# Fitting a nanobody to a HigA antidote protein

The site studied here, on an addiction module antidote protein of the HigA family, posed a mixed chemical problem. Hydrophobic helical side chains lay beside acidic and polar groups, which are costly to take out of water without offering them a partner. All structures and outcomes below were computed, so they are plausible but untested predictions.

Target sequence: MKQATRKPTTVGDILLYEYLEPLELKINELAEILHVHRNTVSALVNNNRKLTMDMAYRLAKAFDTSVDFWINLQTAVDLWEVENDMRVQEELSRINTAEKFISQRNLNKKAA

Starting nanobody: QVQLQESGGGLVQPGGSLRLSCAASGFDIIYVFMSWVRQAPGEGREWVSTISPDGNTIYYADSVKGRFTIARDNVKNTLYLLMDSLKSDDTAVYYCARTLFGYELILYWGQGTQVTVSS

Predicted structure:
């Protein structure tokens, strides 16, 4: 079990506080730059939707970053959410390895 | 509040080495482009090196390539410039900068640290 850690900063928060605010760049202006509807940018900034691959490519182009920079930010949040959701962790603990499944399947074939 | 504090400058002989440090606060350096820029007396500022937010893309000015290394410590939120084979032409005040799009748009920079290379 990993040490308890804080939730990673979301893509929306990084976009707002590290890019939009310092550049004095408004949500509608970023939407114009990215060639997307304002609602797409707003939803990402307000953490109402997760980063998509399409938006990752658009952000990387607009801010001259790698695509991986944006994808890895969202991945860190997604990994943290799974690791810290006890219901999901309990469900995952019931998954056996494929090796275990195949071994049992081969035993059943032999008995049949 | 964004703050950049450079340190590690000093007087060195030609061929010597220095490590500059830049402690950042108010933001995480892993989310933005960070650069070193220098300014010699009576000269305009000169871009030295830039590191991308994910640390995977690093750029150097031709004048320092092969001699200087940009690095960072993400735990300490600190940017470094490792300077080897120093020449008199490297004499300048060195500034750590938070930049966008490489070095072209500077959002914040520190007070600077003096590097003097003389025999």
């Amino acid at each position: 079990m990993k040490q308890a850690t804080r939730k990673p900063t979301t893509v929306g928060d990084i976009l707002l506080y590290e890019y939009l605010e310092p550049l004095e760049l408004k949500i509608n202006e970023l939407a114009e730059i990215l060639h997307v509807h304002r609602n797409t940018v707003s939803a990402l900034v307000n953490n109402n939707r997760k980063l998509t691959m399409d938006m990752a490519y658009r952000l990387a182009k607009a801010f001259d970053t790698s695509v991986d920079f944006w994808i890895n930010l969202q991945t860190a949040v997604d990994l943290w959410e799974v690791e810290n959701d006890m219901r999901v962790q309990e469900e995952l603990s019931r998954i056996n390895t494929a090796e275990k499944f195949i071994s049992q399947r081969n035993l059943n074939k032999k008995a049949a | 509040q964004v703050q950049l504090q450079e340190s590690g400058g000093g007087l060195v002989q030609p061929g010597g080495s220095l490590r500059l440090s830049c402690a950042a606060s108010g933001f995480d350096i892993i989310y933005v482009f960070m650069s070193w820029v220098r300014q010699a007396p009576g000269e305009g500022r000169e871009w030295v090196s830039t590191i991308s937010p994910d640390g995977n893309t690093i750029y150097y000015a031709d004048s320092v390539k092969g001699r200087f290394t940009i690095a960072r410590d993400n735990v300490k939120n600190t940017l470094y410039l490792l300077m080897d084979s120093l020449k008199s032409d490297d004499t300048a005040v060195y500034y750590c900068a938070r930049t966008l799009f490489g070095y072209e748009l500077i959002l914040y920079w520190g007070q600077g640290t003096q590097v003097t290379v003389s025999s």

Numbering runs sequentially along each chain, without an antibody scheme. Each design made one or more swaps in the incumbent, the best binder up to that point.

## Design 1: F33K/D54L

Binder F33, in CDR1, rested against target D64 and T65, while binder D54, in CDR2, hydrogen-bonded to target S66. With F33K/D54L in the binder, predicted affinity fell, and the start remained the incumbent. No reliable bound structure emerged, and this design could not separate the two swaps.

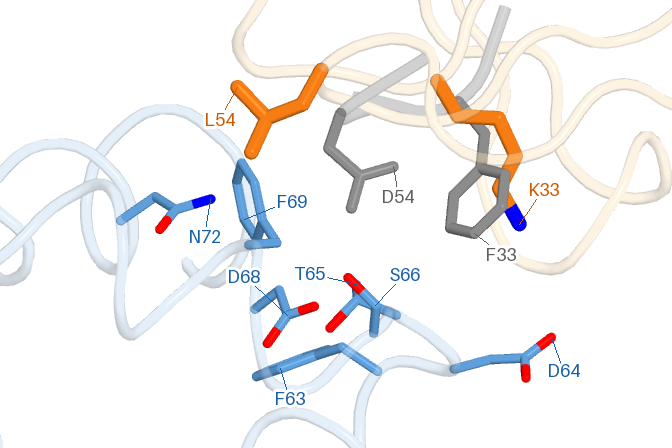
F33K/D54L is shown near target D64, T65, S66 and F69, with old side chains gray, new ones orange and target residues blue. Dashes in these pictures mark polar contacts in a single prediction; only those that persist from model to model count as bonds in the text.

## Design 2: Y31I

Binder Y31, in CDR1, lay against target I14 and L73 and made a backbone hydrogen bond to target Y19. Y31I made predicted binding weaker and was dropped. The variant could not be placed with confidence; perhaps the short, branched isoleucine could not cover the same surface as a ring.

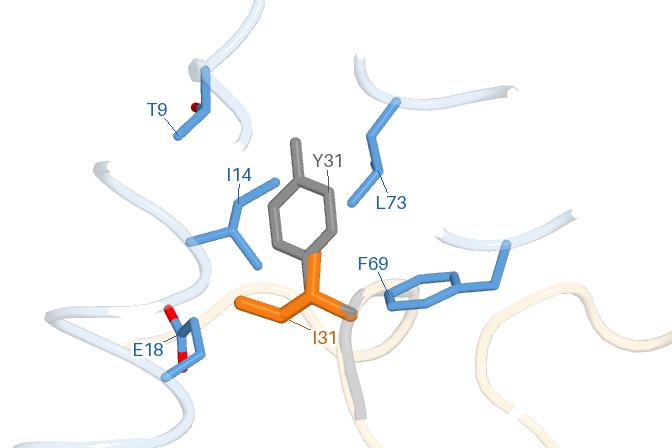
Y31I is overlaid on the incumbent's pose near target I14, F69 and L73.

## Design 3: F101T

Binder F101, in CDR3, leaned on target F63. The outcome of F101T was no real change in modelled binding, so the incumbent stayed. Threonine settled against target D64 instead, which may have offset the lost aromatic contact.

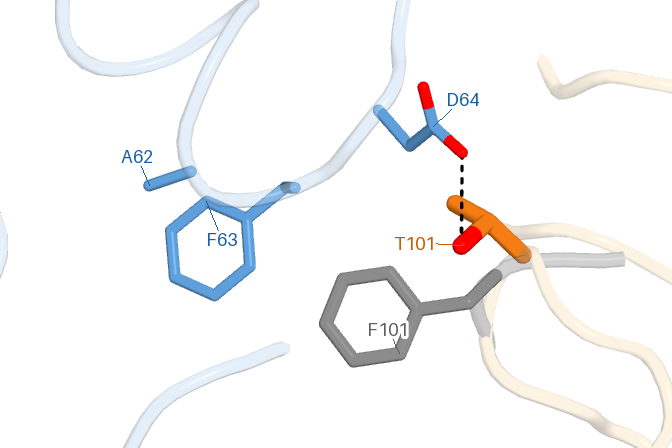
F101T is shown beside target A62, F63 and D64.

## Design 4: D54L

D54L, now alone, replaced the binder aspartate that bonded to target S66. Predicted affinity fell sharply, and the swap was discarded. There was no dependable pose to inspect, but the lost hydrogen bond or leucine's bulk could have been responsible.

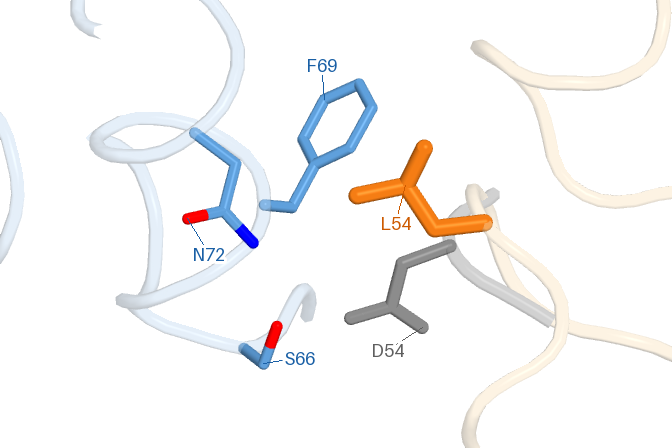
D54L is overlaid on the incumbent's pose near target S66, F69 and N72.

## Design 5: E104R

Binder E104, in CDR3, had no lasting contact with the target. E104R made predicted binding stronger and became the incumbent. The arginine formed a salt bridge with target D64, and binder Y31 picked up target T9. Reversing the charge probably turned an unfavorable neighbor of the acidic loop into a partner.

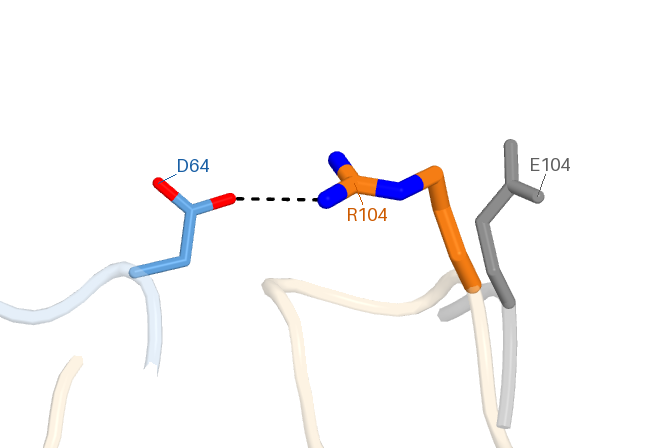
E104R is shown with target D64.

## Design 6: V32E

Binder V32, in CDR1, only grazed target E18 and Y19. The outcome of V32E was a large loss of predicted binding, so valine stayed. No trustworthy complex was obtained. A carboxylate so close to target E18 would probably be repelled.

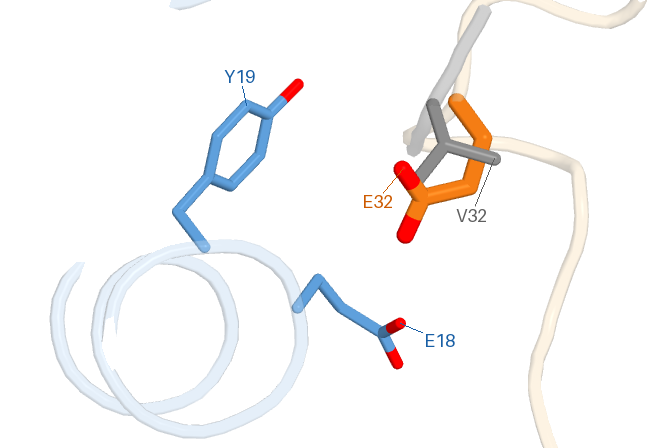
V32E is overlaid on the incumbent's pose near target E18 and Y19.

## Design 7: V32H

V32H replaced the same binder valine at the edge of target E18 and Y19. Computed affinity held, and the incumbent was kept. Histidine lay against target E18 and hydrogen-bonded to it, while binder Y31 lost target T9. The gain and loss may have cancelled.

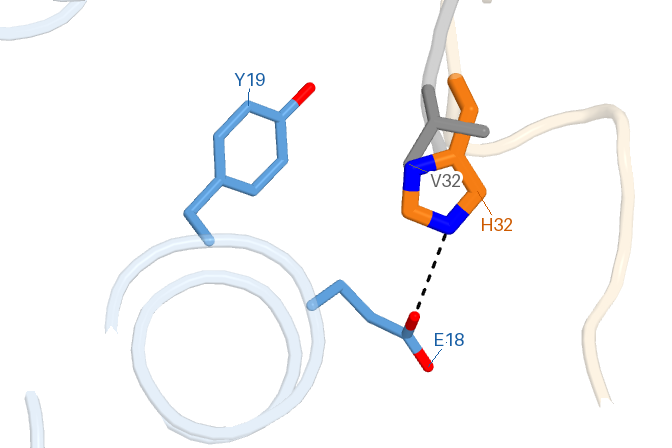
V32H is shown beside target E18 and Y19.

## Design 8: I30L/F101Y

Binder I30, in CDR1, brushed target F69, and binder F101 rested on target F63. I30L/F101Y made predicted binding weaker, and neither swap was kept. Leucine still brushed F69, while tyrosine retained F63 and added a hydrogen bond to the backbone of target A62. These contacts did not explain the decline.

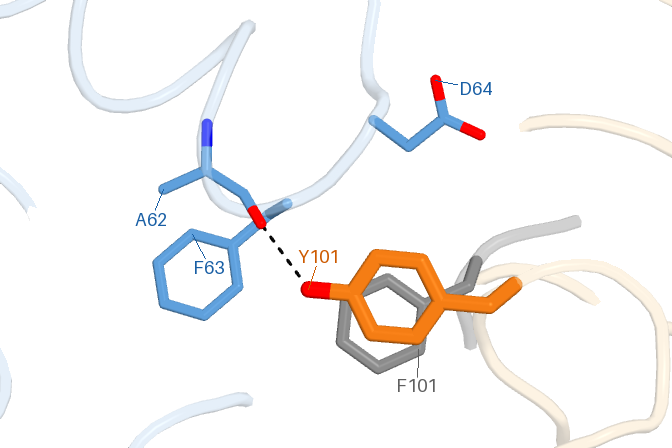
F101Y is shown beside target A62, F63 and D64.

## Design 9: D54G

D54G removed the binder side chain that hydrogen-bonded to target S66. The outcome was a gain in predicted binding and a new incumbent. Glycine only skimmed target F69, but binder Y31 now packed against F69 and left target T9.

The bond to S66 thus appeared dispensable. Since leucine had fared badly here, a likely reading was that this position benefited from less bulk or from glycine's backbone freedom.

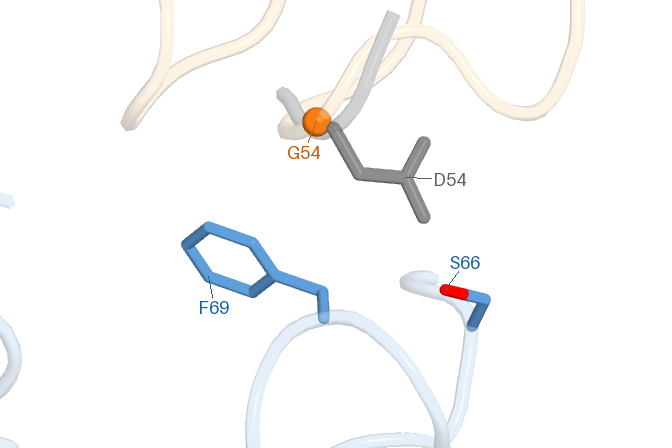
D54G is shown with target S66 and F69.

## Design 10: I58T/L100A

Binder I58, in CDR2, had no persistent target contact, whereas binder L100, in CDR3, sat against target Y19 and L23. With I58T/L100A, predicted affinity rose, and both swaps entered the incumbent. Threonine found no steady partner, alanine just reached L23, and binder F33 regained its starting contact with target D64. A smaller residue at binder position 100 may have let neighboring loops settle closer, although neither swap was tested alone.

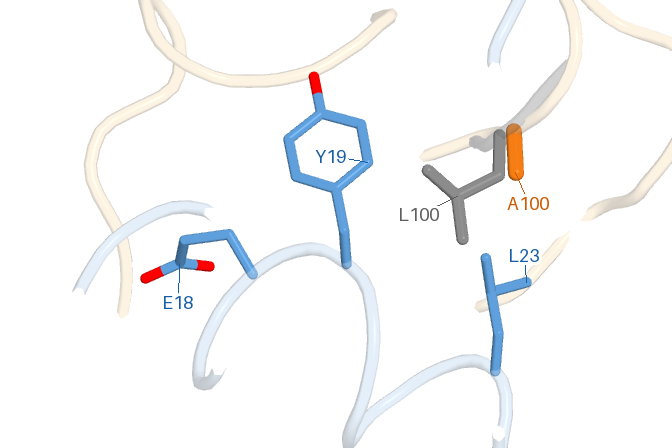
L100A is shown near target E18, Y19 and L23.

## Design 11: Y31L

Binder Y31 now spanned target I14, F69 and L73, keeping its backbone bond to target Y19. Y31L made predicted binding far weaker and was rejected. Leucine made only glancing contact with target T9, I14, Y17 and E18, suggesting that hydrophobicity could not substitute for tyrosine's shape and reach.

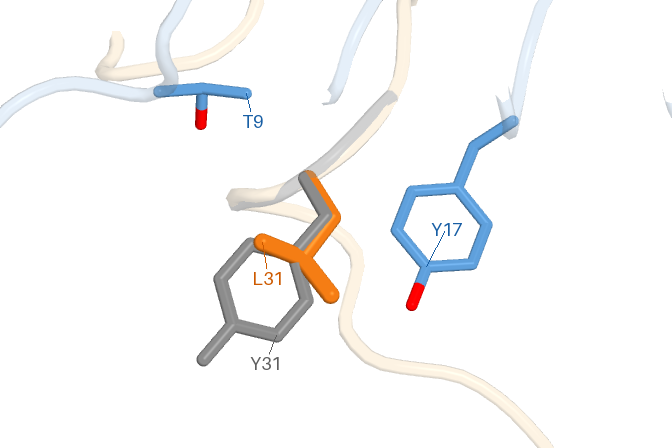
Y31L is shown near target T9 and Y17, with the old binder laid onto the new pose.

## Design 12: V32H

Binder V32 still lightly touched target E18 and Y19. The outcome of V32H in this incumbent was a large loss of computed binding, so valine remained. Histidine again packed against and hydrogen-bonded to E18, so its contacts did not explain the contrast with design 7. The intervening swaps may have left less room for a ring.

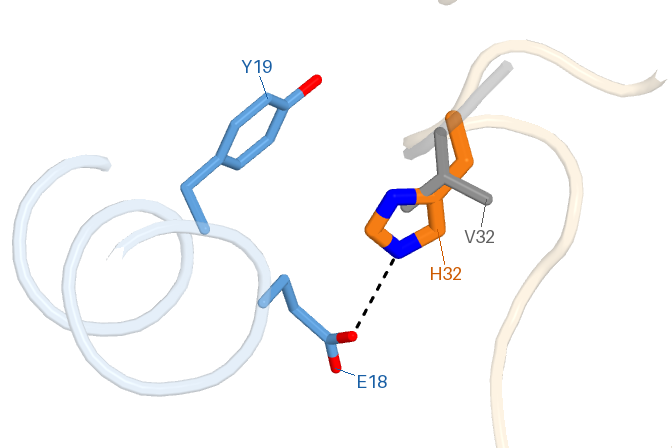
V32H is shown with target E18 and Y19.

## Design 13: L105I/L107P

In CDR3, binder L105 grazed target L23, and binder L107 grazed target P22 and L23. With L105I/L107P, predicted affinity dropped steeply, and both leucines stayed. The binding pose was uncertain. Proline restricts the backbone and may have distorted the loop, though a contribution from isoleucine could not be excluded.

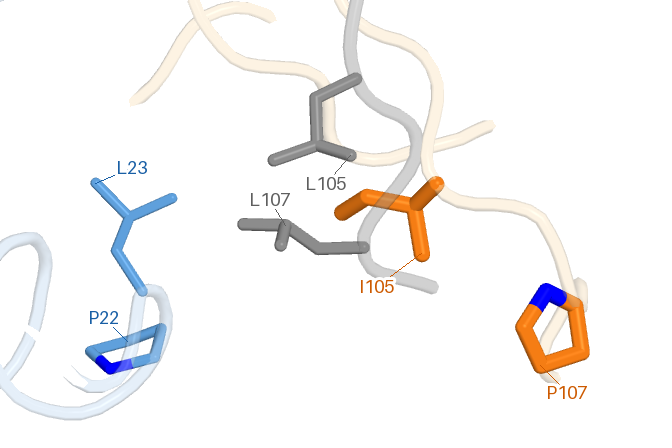
L105I/L107P is overlaid on the incumbent's pose near target P22 and L23.

## Design 14: G54V/F101W

Binder G54 skimmed target F69, while binder F101 lay against target L23 and F63. G54V/F101W made modelled binding much weaker and was set aside. No convincing pose resulted. Both swaps added bulk, so either could have crowded the interface.

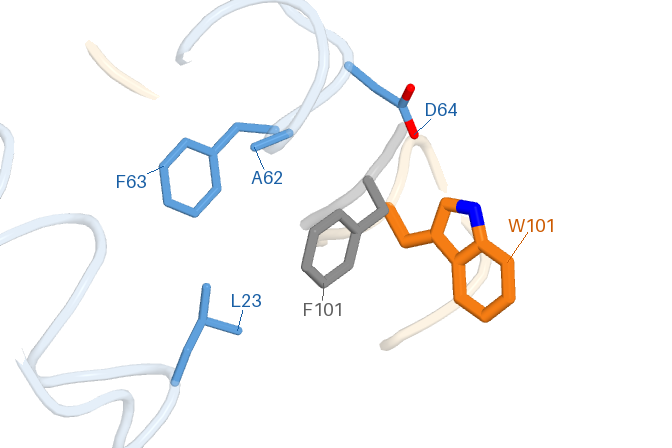
F101W is overlaid on the incumbent's pose near target L23, A62, F63 and D64.

## Design 15: F101Y

F101Y, this time alone, added a hydroxyl to the binder ring touching target L23 and F63. The outcome was a large loss of predicted binding, and phenylalanine stayed. Tyrosine kept L23 but lost F63. Because threonine had given up F63 harmlessly in an earlier background, difficulty in housing the longer side chain seemed a likelier cause than that lost contact alone.

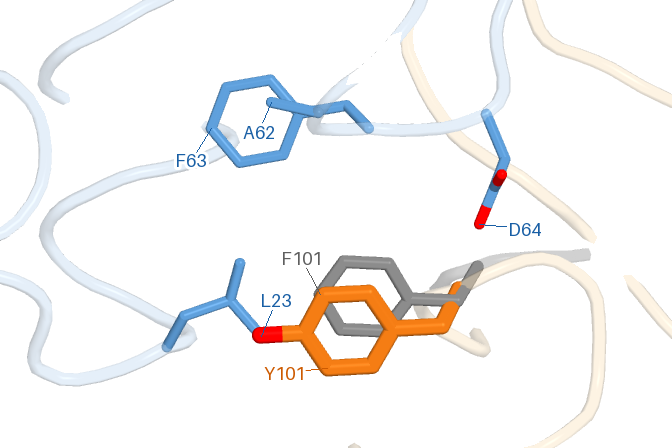
F101Y is shown near target L23, A62, F63 and D64.

## Design 16: Y31S

Y31S removed the binder ring covering target I14, F69 and L73. Expected affinity fell sharply, leaving the incumbent in place. Serine preserved the backbone bond to target Y19 and still met I14 and F69, but not L73. It probably buried too little of the hydrophobic patch.

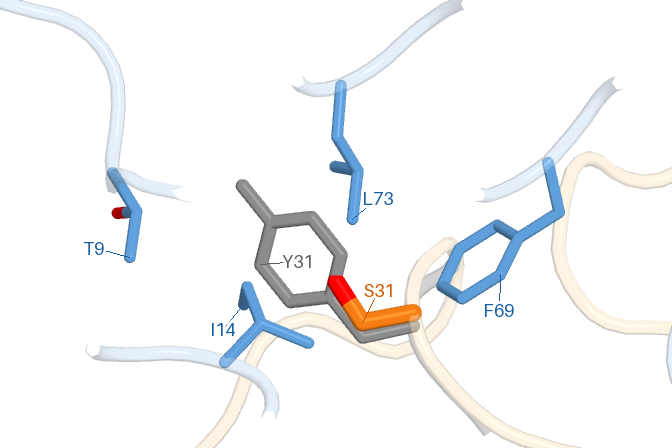
Y31S is shown near target T9, I14, F69 and L73.

## Design 17: Y31M/R98K

Binder Y31 covered that same patch, while binder R98, in CDR3, formed a salt bridge with target E18 and hydrogen-bonded to its backbone. Y31M/R98K made predicted binding far weaker and was not kept. The complex could not be modelled reliably. Methionine lacks a flat ring and lysine lacks arginine's spread of hydrogen-bond donors, so either swap might have been responsible.

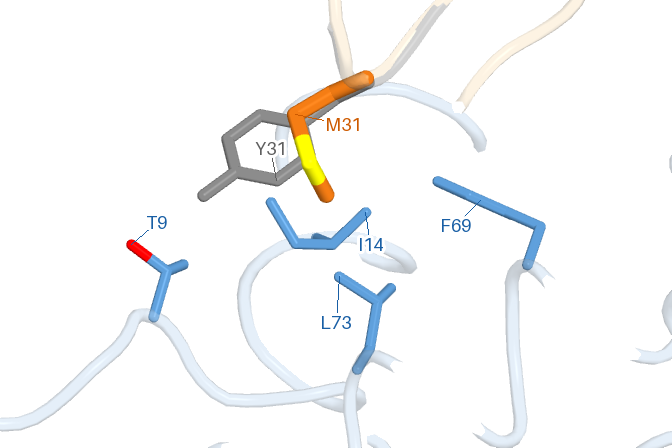
Y31M is overlaid on the incumbent's pose near target I14, F69 and L73.

## What this target wants from a binder

The best overall was design 10, carrying D54G/I58T/L100A/E104R. Its predicted binding was far better than that of the start, and its interface was modelled with confidence.

Final nanobody: QVQLQESGGGLVQPGGSLRLSCAASGFDIIYVFMSWVRQAPGEGREWVSTISPGGNTTYYADSVKGRFTIARDNVKNTLYLLMDSLKSDDTAVYYCARTAFGYRLILYWGQGTQVTVSS

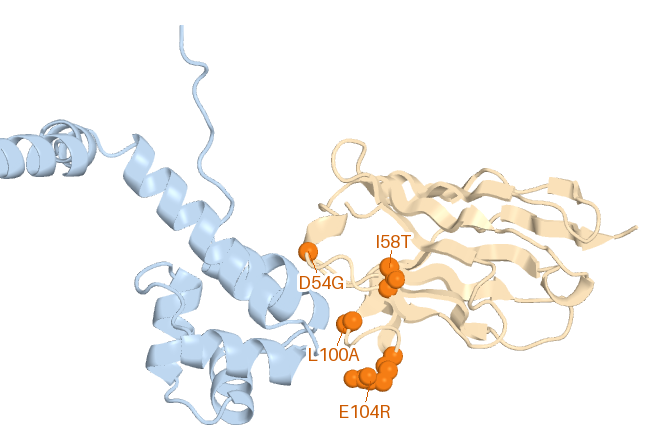
The whole final complex is shown with the target pale blue, the binder pale orange and side chains that differ from the start as orange spheres.

The predictions favored aromatic packing flanked by positive charge. Binder Y31 covered target I14, F69 and L73 and made a backbone bond to target Y19, and no replacement tried there matched it. Binder F101 met target L23 and F63, binder F33 lay on target D64 and T65, and binder P53 rested on target F69. Binder arginines R98 and R104 paired with target E18 and D64, respectively.

Around these contacts, the predictions favored small binder residues: glycine at 54, valine at 32, and alanine at 100, the last tested only alongside I58T. They disfavored losing the ring at 31, an acid at 32, leucine at 54 and rings larger than phenylalanine at 101, as well as the L105I/L107P pair. Histidine at 32 was tolerated only in an earlier background, so a swap that once looked neutral needed checking again after the incumbent had changed.